# A nanobody against the bacterial ribonuclease P protein component

A helix-borne tyrosine marks this site on the ribonuclease P protein component, part of the bacterial enzyme that trims precursor tRNA. Nonpolar side chains and several lysines lie nearby.

The target sequence: MFVSLRSPADFLAVYRTGTRSRKGGLLVIQAKRDDGIPRLGFVAGKKVGNAVQRNRAKRRMREAARRVDLPSGFDIVLVATAEVNDAAFPTLVDWLSDLLEANRMKIEGKRS

The starting nanobody: QVQLQESGGGLVAAGGSLRLSCAASGNIFIFLNMGWYRQAPGKERELVASINVIGDTYYADSVKGRFTISRDNAKNTVYLAMASLKPEDTAVYYCAAKRLREYVDPYLDPEDVDYWGQGTQVTVSS

Backbone model:
């Protein structure tokens, strides 16, 4: 369960302070916040394609985010390339799951 | 509103160097993706270099290795350091800015530019 990340200031904070991992066509950036429901932003730039392709990528990423365990207390931004639209949906879910785990390991390492 | 004020243009011999500055008014500079465009006589305006809110950069192929874009958030200023200048670099150079929404690609599409500077002339003599 998650809600939308909305304001430019919230996006900027994630971009500046967030932990990043890349796999396939997906970049996941996450930044610690207060406790609570995770907030997600879905970003598809011009590298994905036209407006239809960008909206499709955002929809696919949002649906994948419903299929994985999201860390509470984080703001999370998912950034697509064109490969997000080319991947089978289970592959996209696997990328997201793997990237969340990779970021978790990086975050725990920084605190140790 | 944001106003962009360019400085540092002028006449320079081929092979020389020049540094352009663009100061942004207002309190939203840290939310601005910044760029430099240029327009030579008879040509379309083209993106030369840009730098987004997190410091990622884009360079046109014609200037890679010779030009460097940077930003100073404390001074609300973006810079274009130009080295190994060629007569083909002669143009009016425009500072451009786009407010951050959700998009962080360093490439600054001219259709997305929210604010333009007045331009500063750079002339490279052969």
């Amino acid at each position: 369960m998650f809600v939308s990340l909305r304001s430019p200031a919230d996006f900027l904070a994630v971009y500046r302070t967030g932990t990043r991992s890349r796999k396939g066509g997906l970049l996941v950036i996450q930044a610690k916040r207060d406790d609570g429901i995770p907030r997600l932003g879905f970003v598809a730039g011009k590298k994905v394609g036209n407006a239809v392709q960008r909206n499709r990528a955002k929809r696919r990423m949002r649906e994948a985010a419903r299929r994985v365990d999201l860390p509470s207390g984080f703001d999370i931004v998912l950034v697509a390339t064109a490969e997000v639209n080319d991947a089978a949906f289970p592959t996209l879910v696997d990328w997201l799951s793997d990237l969340l785990e990779a970021n978790r390991m990086k975050i725990e390492g920084k605190r140790s | 509103q944001v106003q962009l004020q360019e400085s540092g243009g002028g006449l320079v011999a081929a092979g020389g160097s020049l540094r352009l500055s663009c100061a942004a008014s207002g309190n939203i500079f840290i939310f601005l993706n910044m760029g430099w465009y240029r327009q030579a006589p008879g040509k379309e305006r083209e993106l030369v270099a840009s730098i987004n809110v997190i410091g990622d950069t884009y360079y046109a192929d014609s200037v890679k290795g010779r030009f460097t874009i940077s930003r100073d958030n404390a001074k609300n200023t973006v810079y274009l350091a130009m080295a190994s200048l060629k007569p083909e670099d002669t143009a009016v150079y425009y500072c451009a800015a786009k407010r951050l929404r959700e998009y962080v690609d360093p490439y600054l599409d001219p259709e997305d530019v929210d604010y333009w500077g007045q331009g500063t002339q750079v002339t490279v003599s052969s």

All structures here are computed, and all outcomes are predictions drawn from them rather than measurements. Numbering runs sequentially along each chain, not by an antibody scheme. Every mutation is in one of the nanobody's binding loops, CDR1 to CDR3, and each trial is compared with the parent, the best design so far.

## CDR1 and CDR2 on the helix

Is leucine in place of Phe31 deleterious to binding? Yes, it is predicted to be. In the parent, this CDR1 ring rests against the target's Pro8, Ala9 and Leu12. Leucine is also nonpolar, but the variant cannot be placed reliably, which suggests that the broad, flat ring matters. Phe31 stays.

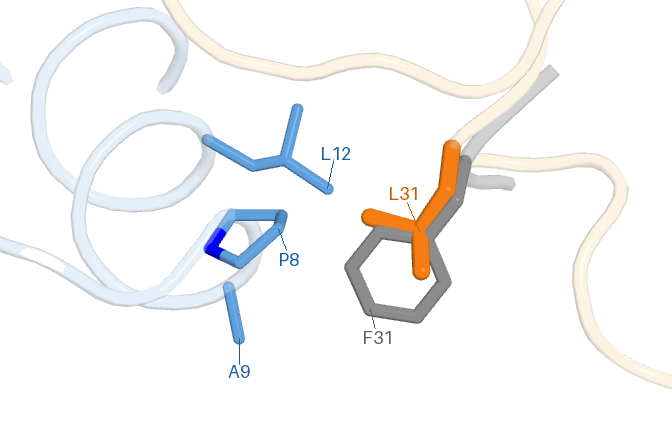
Leucine (orange) in place of Phe31 (gray), with target Pro8, Ala9 and Leu12 in blue. Dashes in these pictures mark polar contacts in a single prediction; the description keeps to bonds found in a majority of the models.

Does histidine in place of Ile54 bring about stronger binding than the parent's? No, predicted binding weakens greatly. Ile54, in CDR2, lies against the target's Tyr15, and the variant has no dependable pose. A polar ring may be a poor substitute for branched hydrocarbon here.

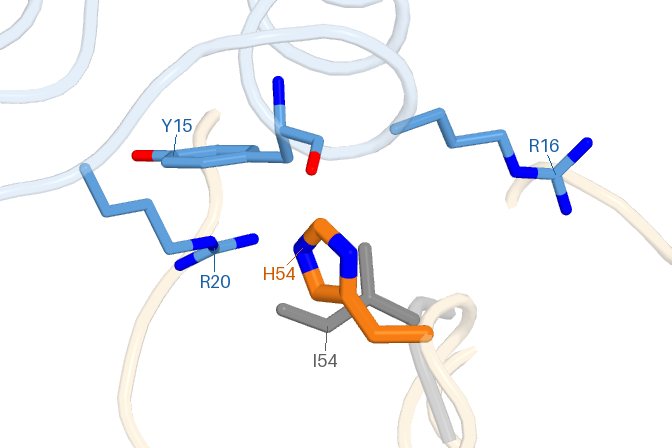
Histidine in place of Ile54, overlaid on the parent's pose, with target Tyr15, Arg16 and Arg20.

Would you expect alanine in place of Ile54 to loosen the binder's hold? Yes, the modelled hold loosens sharply, again without a reliable pose. Alanine is nonpolar but probably too short to reach target Tyr15. Together with histidine, it suggests that both size and hydrophobicity count, and Ile54 is kept.

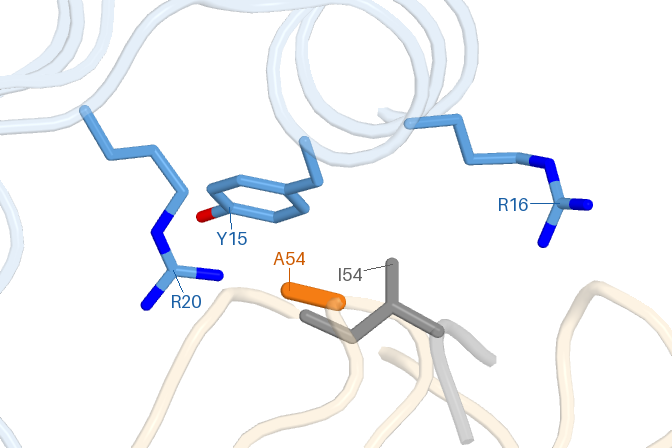
Alanine in place of Ile54, with target Tyr15, Arg16 and Arg20.

## CDR3 and CDR1 around the target's Leu12

Is a variant with valine in place of Ile30, phenylalanine in place of Leu100, asparagine in place of Arg101 and leucine in place of Val104 predicted to improve on the parent? Yes, and it becomes the new parent.

In CDR3, Leu100 meets only the target's Leu12, whereas Phe100 also reaches Pro8, Phe11 and Tyr15. Leu104 keeps the contact with target Tyr15. Val30, in CDR1, trades packing against target Leu12 for a light brush with Leu12 and Arg16, and Asn101 gives up arginine's faint contacts. Nearby, binder Tyr103 gains packing and a hydrogen bond at target Ala44, while binder Glu102 loses its salt bridge to target Lys58. The ring's wider coverage is a plausible cause of the gain, but this trial isolates no single mutation.

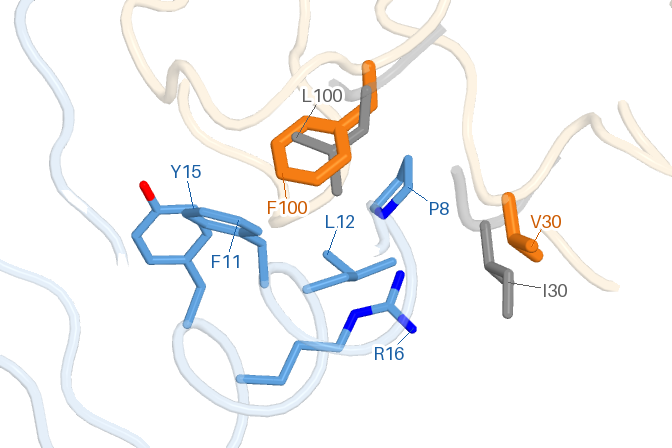
Phenylalanine in place of Leu100 and valine in place of Ile30, with target Pro8, Phe11, Leu12, Tyr15 and Arg16.

What, is the predicted effect of isoleucine in place of Val30, tyrosine in place of Phe31, leucine in place of Phe100 and valine in place of Leu104? Negative. Positions 30, 31 and 104 keep their contacts, but Leu100 retreats to target Leu12 alone. Binder Tyr103 lets go of target Val43 and Ala44, although binder Glu102 regains target Lys58. Lost packing may outweigh the restored salt bridge, and the parent stands.

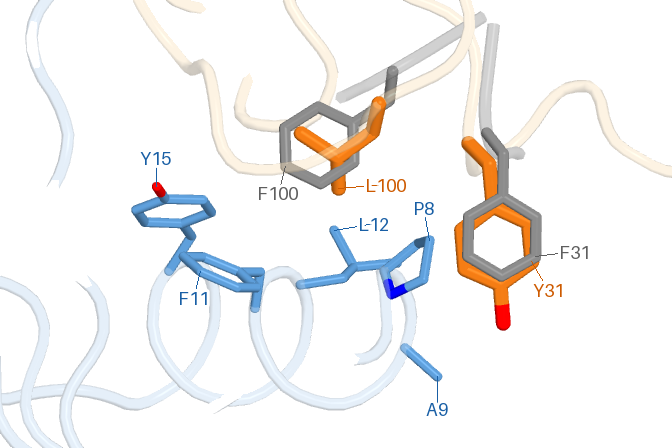
Leucine in place of Phe100 and tyrosine in place of Phe31, with target Pro8, Ala9, Phe11, Leu12 and Tyr15.

## CDR3 between the helix and the target's loop

Would one anticipate weaker binding with glutamate in place of Tyr103? No, better binding is predicted, and Glu103 is carried forward. The tyrosine covers target Val43, Ala44 and Gly45 and hydrogen-bonds to the Ala44 backbone, while glutamate touches only Gly45. These contacts do not explain the gain. A negative charge may suit the nearby target lysines, though no new salt bridge appears.

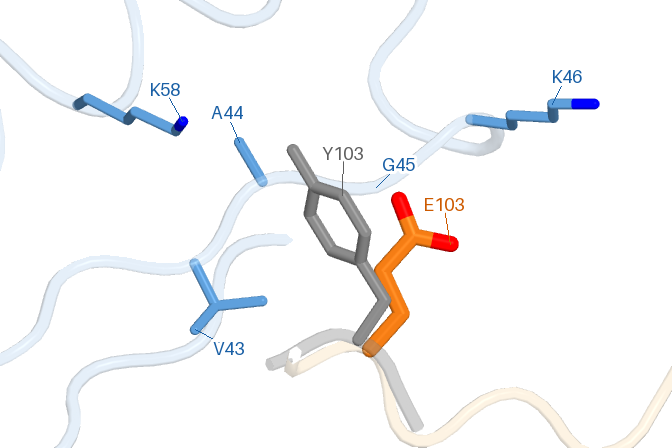
Glutamate in place of Tyr103, with target Val43, Ala44, Gly45, Lys46 and Lys58.

Is methionine in place of Glu102 deleterious to binding? No, it is predicted to be advantageous, and Met102 joins the parent. It keeps the contact with target Phe11 and the backbone hydrogen bond to Tyr15, and adds packing against Pro8. A flexible, uncharged chain probably suits these nonpolar neighbours better than a carboxylate, which is costly to remove from water.

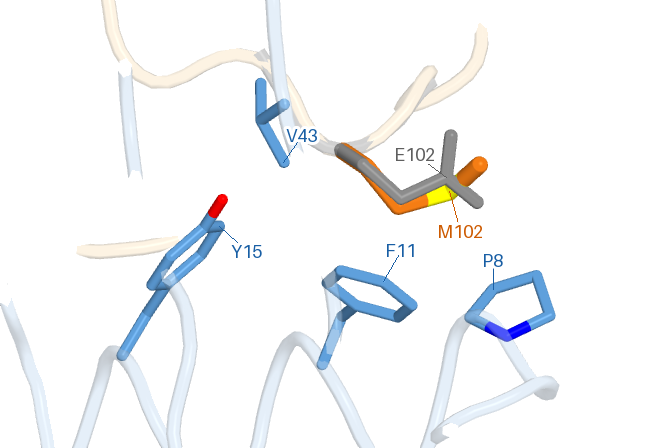
Methionine in place of Glu102, with target Pro8, Phe11, Tyr15 and Val43.

Does alanine in place of Met102 bring about stronger binding? No, predicted binding about matches the parent's, so Met102 stays. Alanine loses target Pro8 but retains Phe11 and the backbone bond to Tyr15. Methionine's earlier gain may therefore owe more to removing glutamate than to reaching the proline.

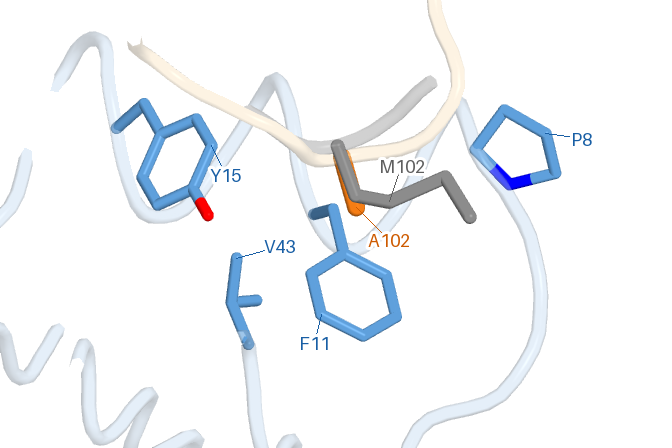
Alanine in place of Met102, with target Pro8, Phe11, Tyr15 and Val43.

## The helix face and the lysine patch

Would you expect tyrosine in place of Phe31, glutamate in place of Ile54, valine in place of Phe100 and glutamate in place of Asp112 to loosen the hold? Yes, the predicted hold is far looser. In the parent, the first three lie on the target's helix and Asp112 pairs with target Lys46. The variant has no trustworthy pose. Disrupted nonpolar packing is a likely reason, but the blame cannot be divided.

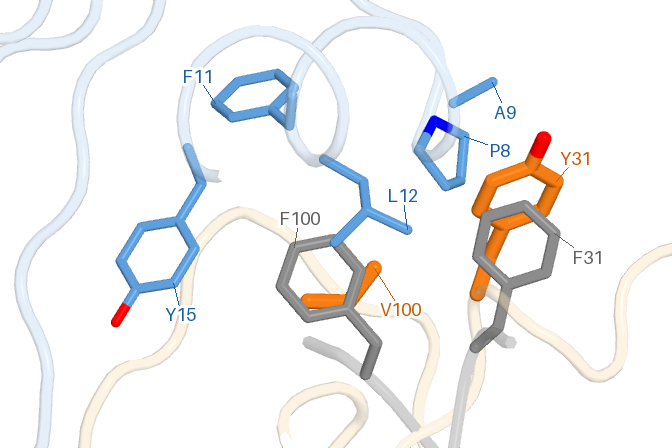
Valine in place of Phe100 and tyrosine in place of Phe31, with target Pro8, Ala9, Phe11, Leu12 and Tyr15.

Is a variant with alanine in place of Phe31, tryptophan in place of both Met102 and Glu103, and glutamine in place of Glu111 predicted to be an improvement? No, it is a large step backward, and its placement is uncertain. It removes a ring from the helix contact, adds bulk beside target Phe11 and Gly45, and neutralizes a salt-bridge partner of target Lys46. Lost packing and crowding could both contribute.

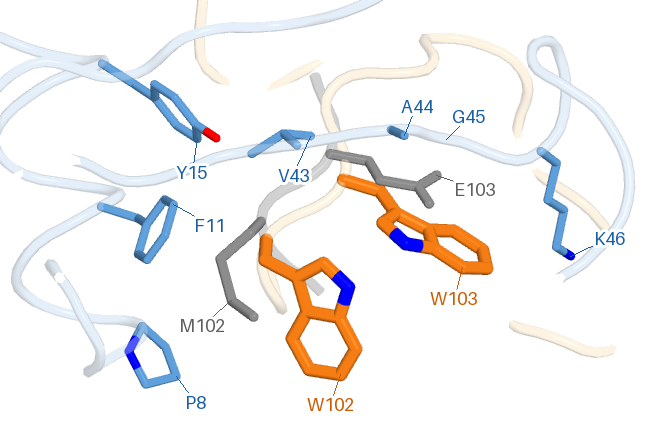
Tryptophan in place of both Met102 and Glu103, with target Phe11, Tyr15, Val43 and Gly45.

What is the predicted effect of leucine in place of Phe100 alone? Strongly negative. The parent's ring spans target Pro8, Phe11, Leu12 and Tyr15, and with leucine no convincing pose emerges. This trial isolates position 100: although the starting design has leucine there, the present parent appears to depend on the larger aromatic surface.

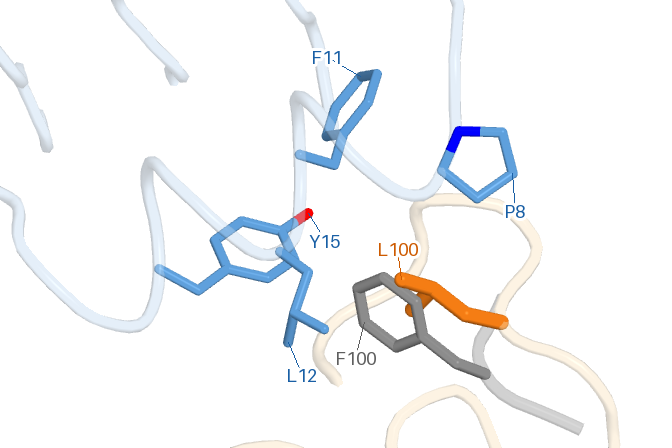
Leucine in place of Phe100, with target Pro8, Phe11, Leu12 and Tyr15.

Would one anticipate weaker binding with glutamate in place of Asp105? No, comparable binding is predicted. Either acid at this CDR3 position forms a salt bridge with target Lys47, whose flexible side chain can presumably accommodate the extra length. Asp105 is kept.

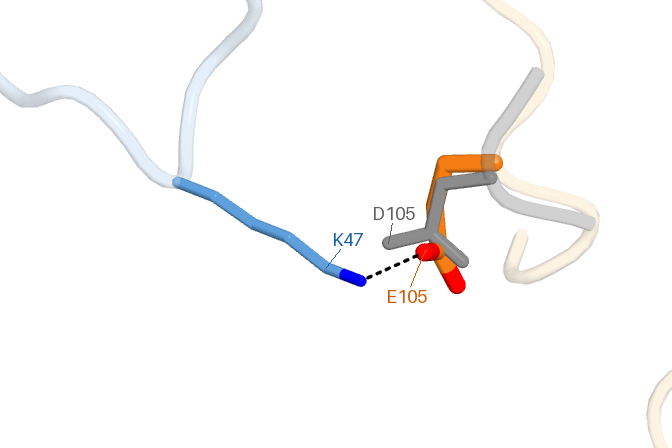
Glutamate in place of Asp105, with target Lys47.

Is it deleterious to combine isoleucine in place of Val30, alanine in place of Val53, asparagine in place of Phe100 and tyrosine in place of Asp109? Yes, severely so in the prediction. In the parent, Val30 only grazes the target, Val53 in CDR2 meets target Leu12 and makes a backbone hydrogen bond to Arg16, and binder Asp109 pairs with target Lys46. The variant cannot be positioned reliably. Exchanging the Phe100 ring for a small polar amide is a reasonable suspect, though the other mutations may contribute.

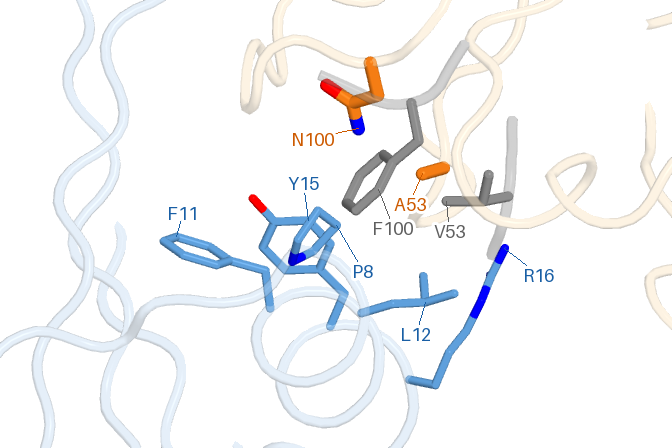
Asparagine in place of Phe100 and alanine in place of Val53, with target Pro8, Phe11, Leu12, Tyr15 and Arg16.

## The rim and centre of the site

Does tyrosine in place of Glu103 bring about stronger binding now that Met102 is present? No, computed binding weakens greatly. Tyrosine again extends from target Gly45 to Val43 and Ala44 and recovers its hydrogen bond to the Ala44 backbone. The contacts do not account for the loss, but both comparisons favor glutamate. A richer set of contacts need not mean a better design.

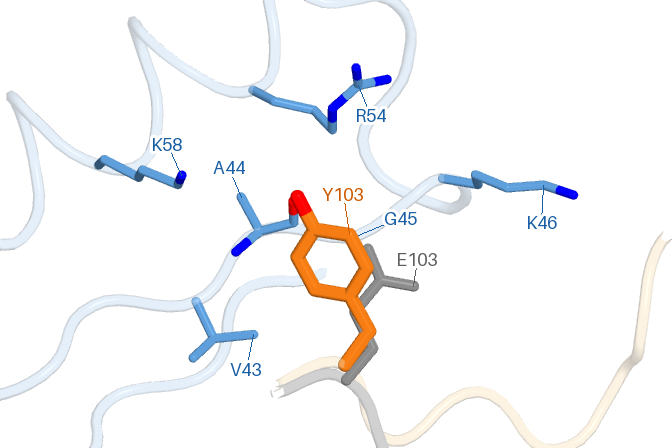
Tyrosine in place of Glu103, with target Val43, Ala44, Gly45, Lys46, Arg54 and Lys58.

Would you expect isoleucine in place of Val30, tyrosine in place of Phe31, leucine in place of Phe100 and glycine in place of Met102 to loosen the hold? Yes, the modelled hold loosens a great deal. Ile30 settles against target Leu12 and Tyr31 preserves the old ring's contacts. However, Leu100 loses target Phe11 and Tyr15, and Gly102 retains only its backbone bond to Tyr15.

Elsewhere, binder Val53 loses its bond to target Arg16 and binder Glu103 leaves target Gly45, while binder Asp109 gains packing against target Lys46. Uncovering target Phe11 may be part of the cost.

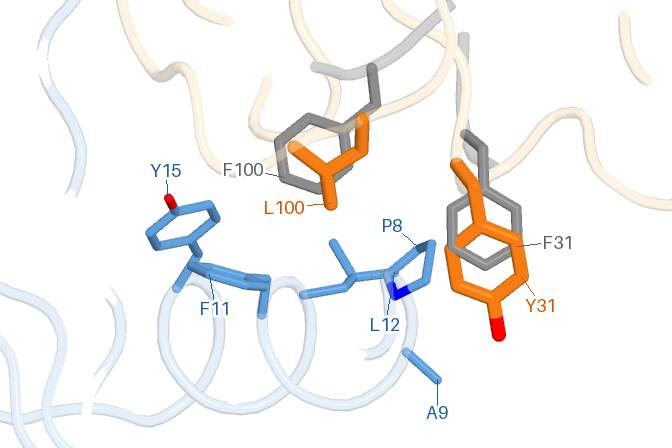
Leucine in place of Phe100 and tyrosine in place of Phe31, with target Pro8, Ala9, Phe11, Leu12 and Tyr15.

Is tryptophan in place of Phe31 predicted to improve on the parent? No, it is a step backward. Both rings lie on target Pro8, Ala9 and Leu12, so the contacts leave the difference unexplained. Since leucine also fares worse, this patch may best fit a ring of phenylalanine's size.

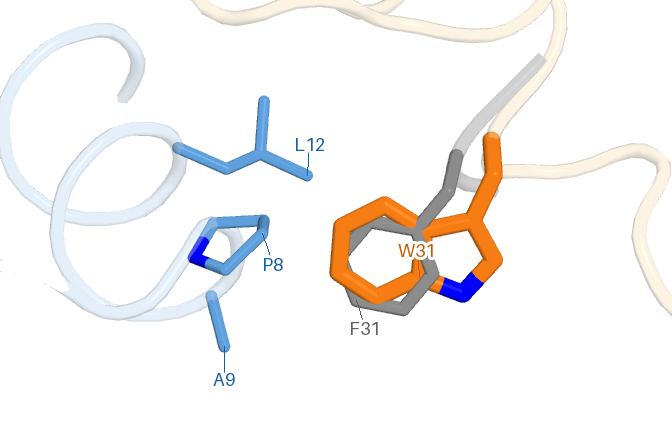
Tryptophan in place of Phe31, with target Pro8, Ala9 and Leu12.

What is the predicted effect of arginine in place of Phe100? Strongly negative, with no credible pose. Arginine is large, but it would bring a charge to the mostly nonpolar surface of target Pro8, Phe11, Leu12 and Tyr15. Read alongside leucine, it suggests that neither bulk nor hydrophobicity alone replaces the ring.

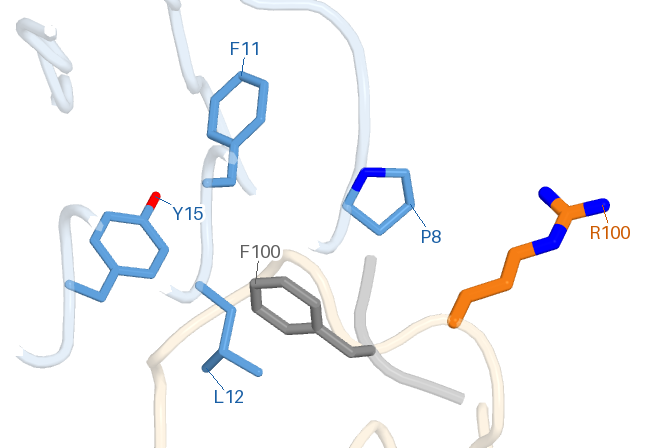
Arginine in place of Phe100, overlaid on the parent's pose, with target Pro8, Phe11, Leu12 and Tyr15.

Would one anticipate weaker binding with valine in place of Glu111? No, comparable binding is predicted, and the parent is retained. The salt bridge from this CDR3 position to target Lys46 disappears, and valine makes no lasting contact. Binder Asp109 and Asp112 also pair with that lysine in the parent, which may make Glu111 dispensable.

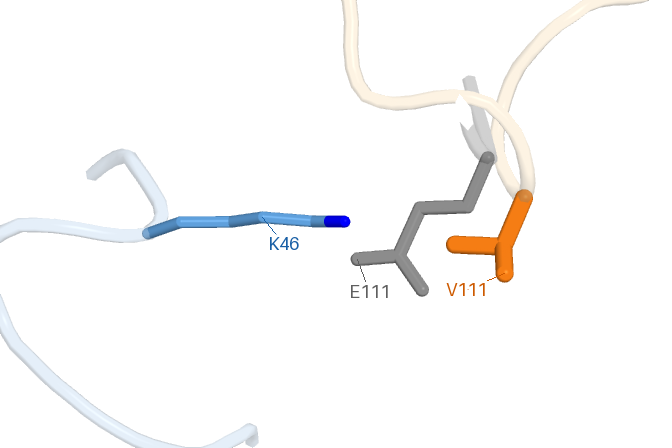
Valine in place of Glu111, with target Lys46.

## The whole interface

The best design carries Val30, Phe100, Asn101, Met102, Glu103 and Leu104 as its changes from the start. It is predicted to bind far better than the starting nanobody, with moderate confidence in the modelled interface.

Its sequence: QVQLQESGGGLVAAGGSLRLSCAASGNIFVFLNMGWYRQAPGKERELVASINVIGDTYYADSVKGRFTISRDNAKNTVYLAMASLKPEDTAVYYCAAKRFNMELDPYLDPEDVDYWGQGTQVTVSS

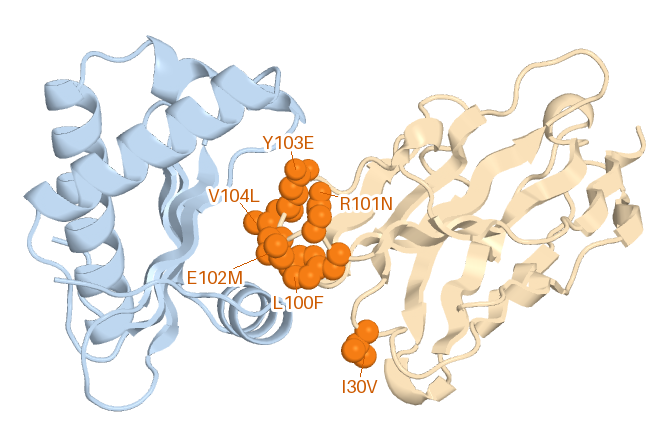
The final complex, with the target pale blue, the binder pale orange and side chains that differ from the start as orange spheres.

The predictions favor a binder that covers the target's helix face, from Pro8 to Tyr15, with well-fitted nonpolar side chains. Phenylalanine at binder positions 31 and 100 and isoleucine at 54 carry this interface, with Val53 and Leu104 alongside but untested singly. Position 102 does better uncharged, as methionine or alanine, with its backbone bonded to target Tyr15.

Toward the target's lysines, the predictions prefer glutamate to tyrosine at binder position 103, accept either acid at 105, and tolerate losing Glu111 while Asp109 and Asp112 remain. They disfavor leucine or tryptophan at 31, a tiny or polar residue at 54, and an aliphatic or charged replacement for the ring at 100.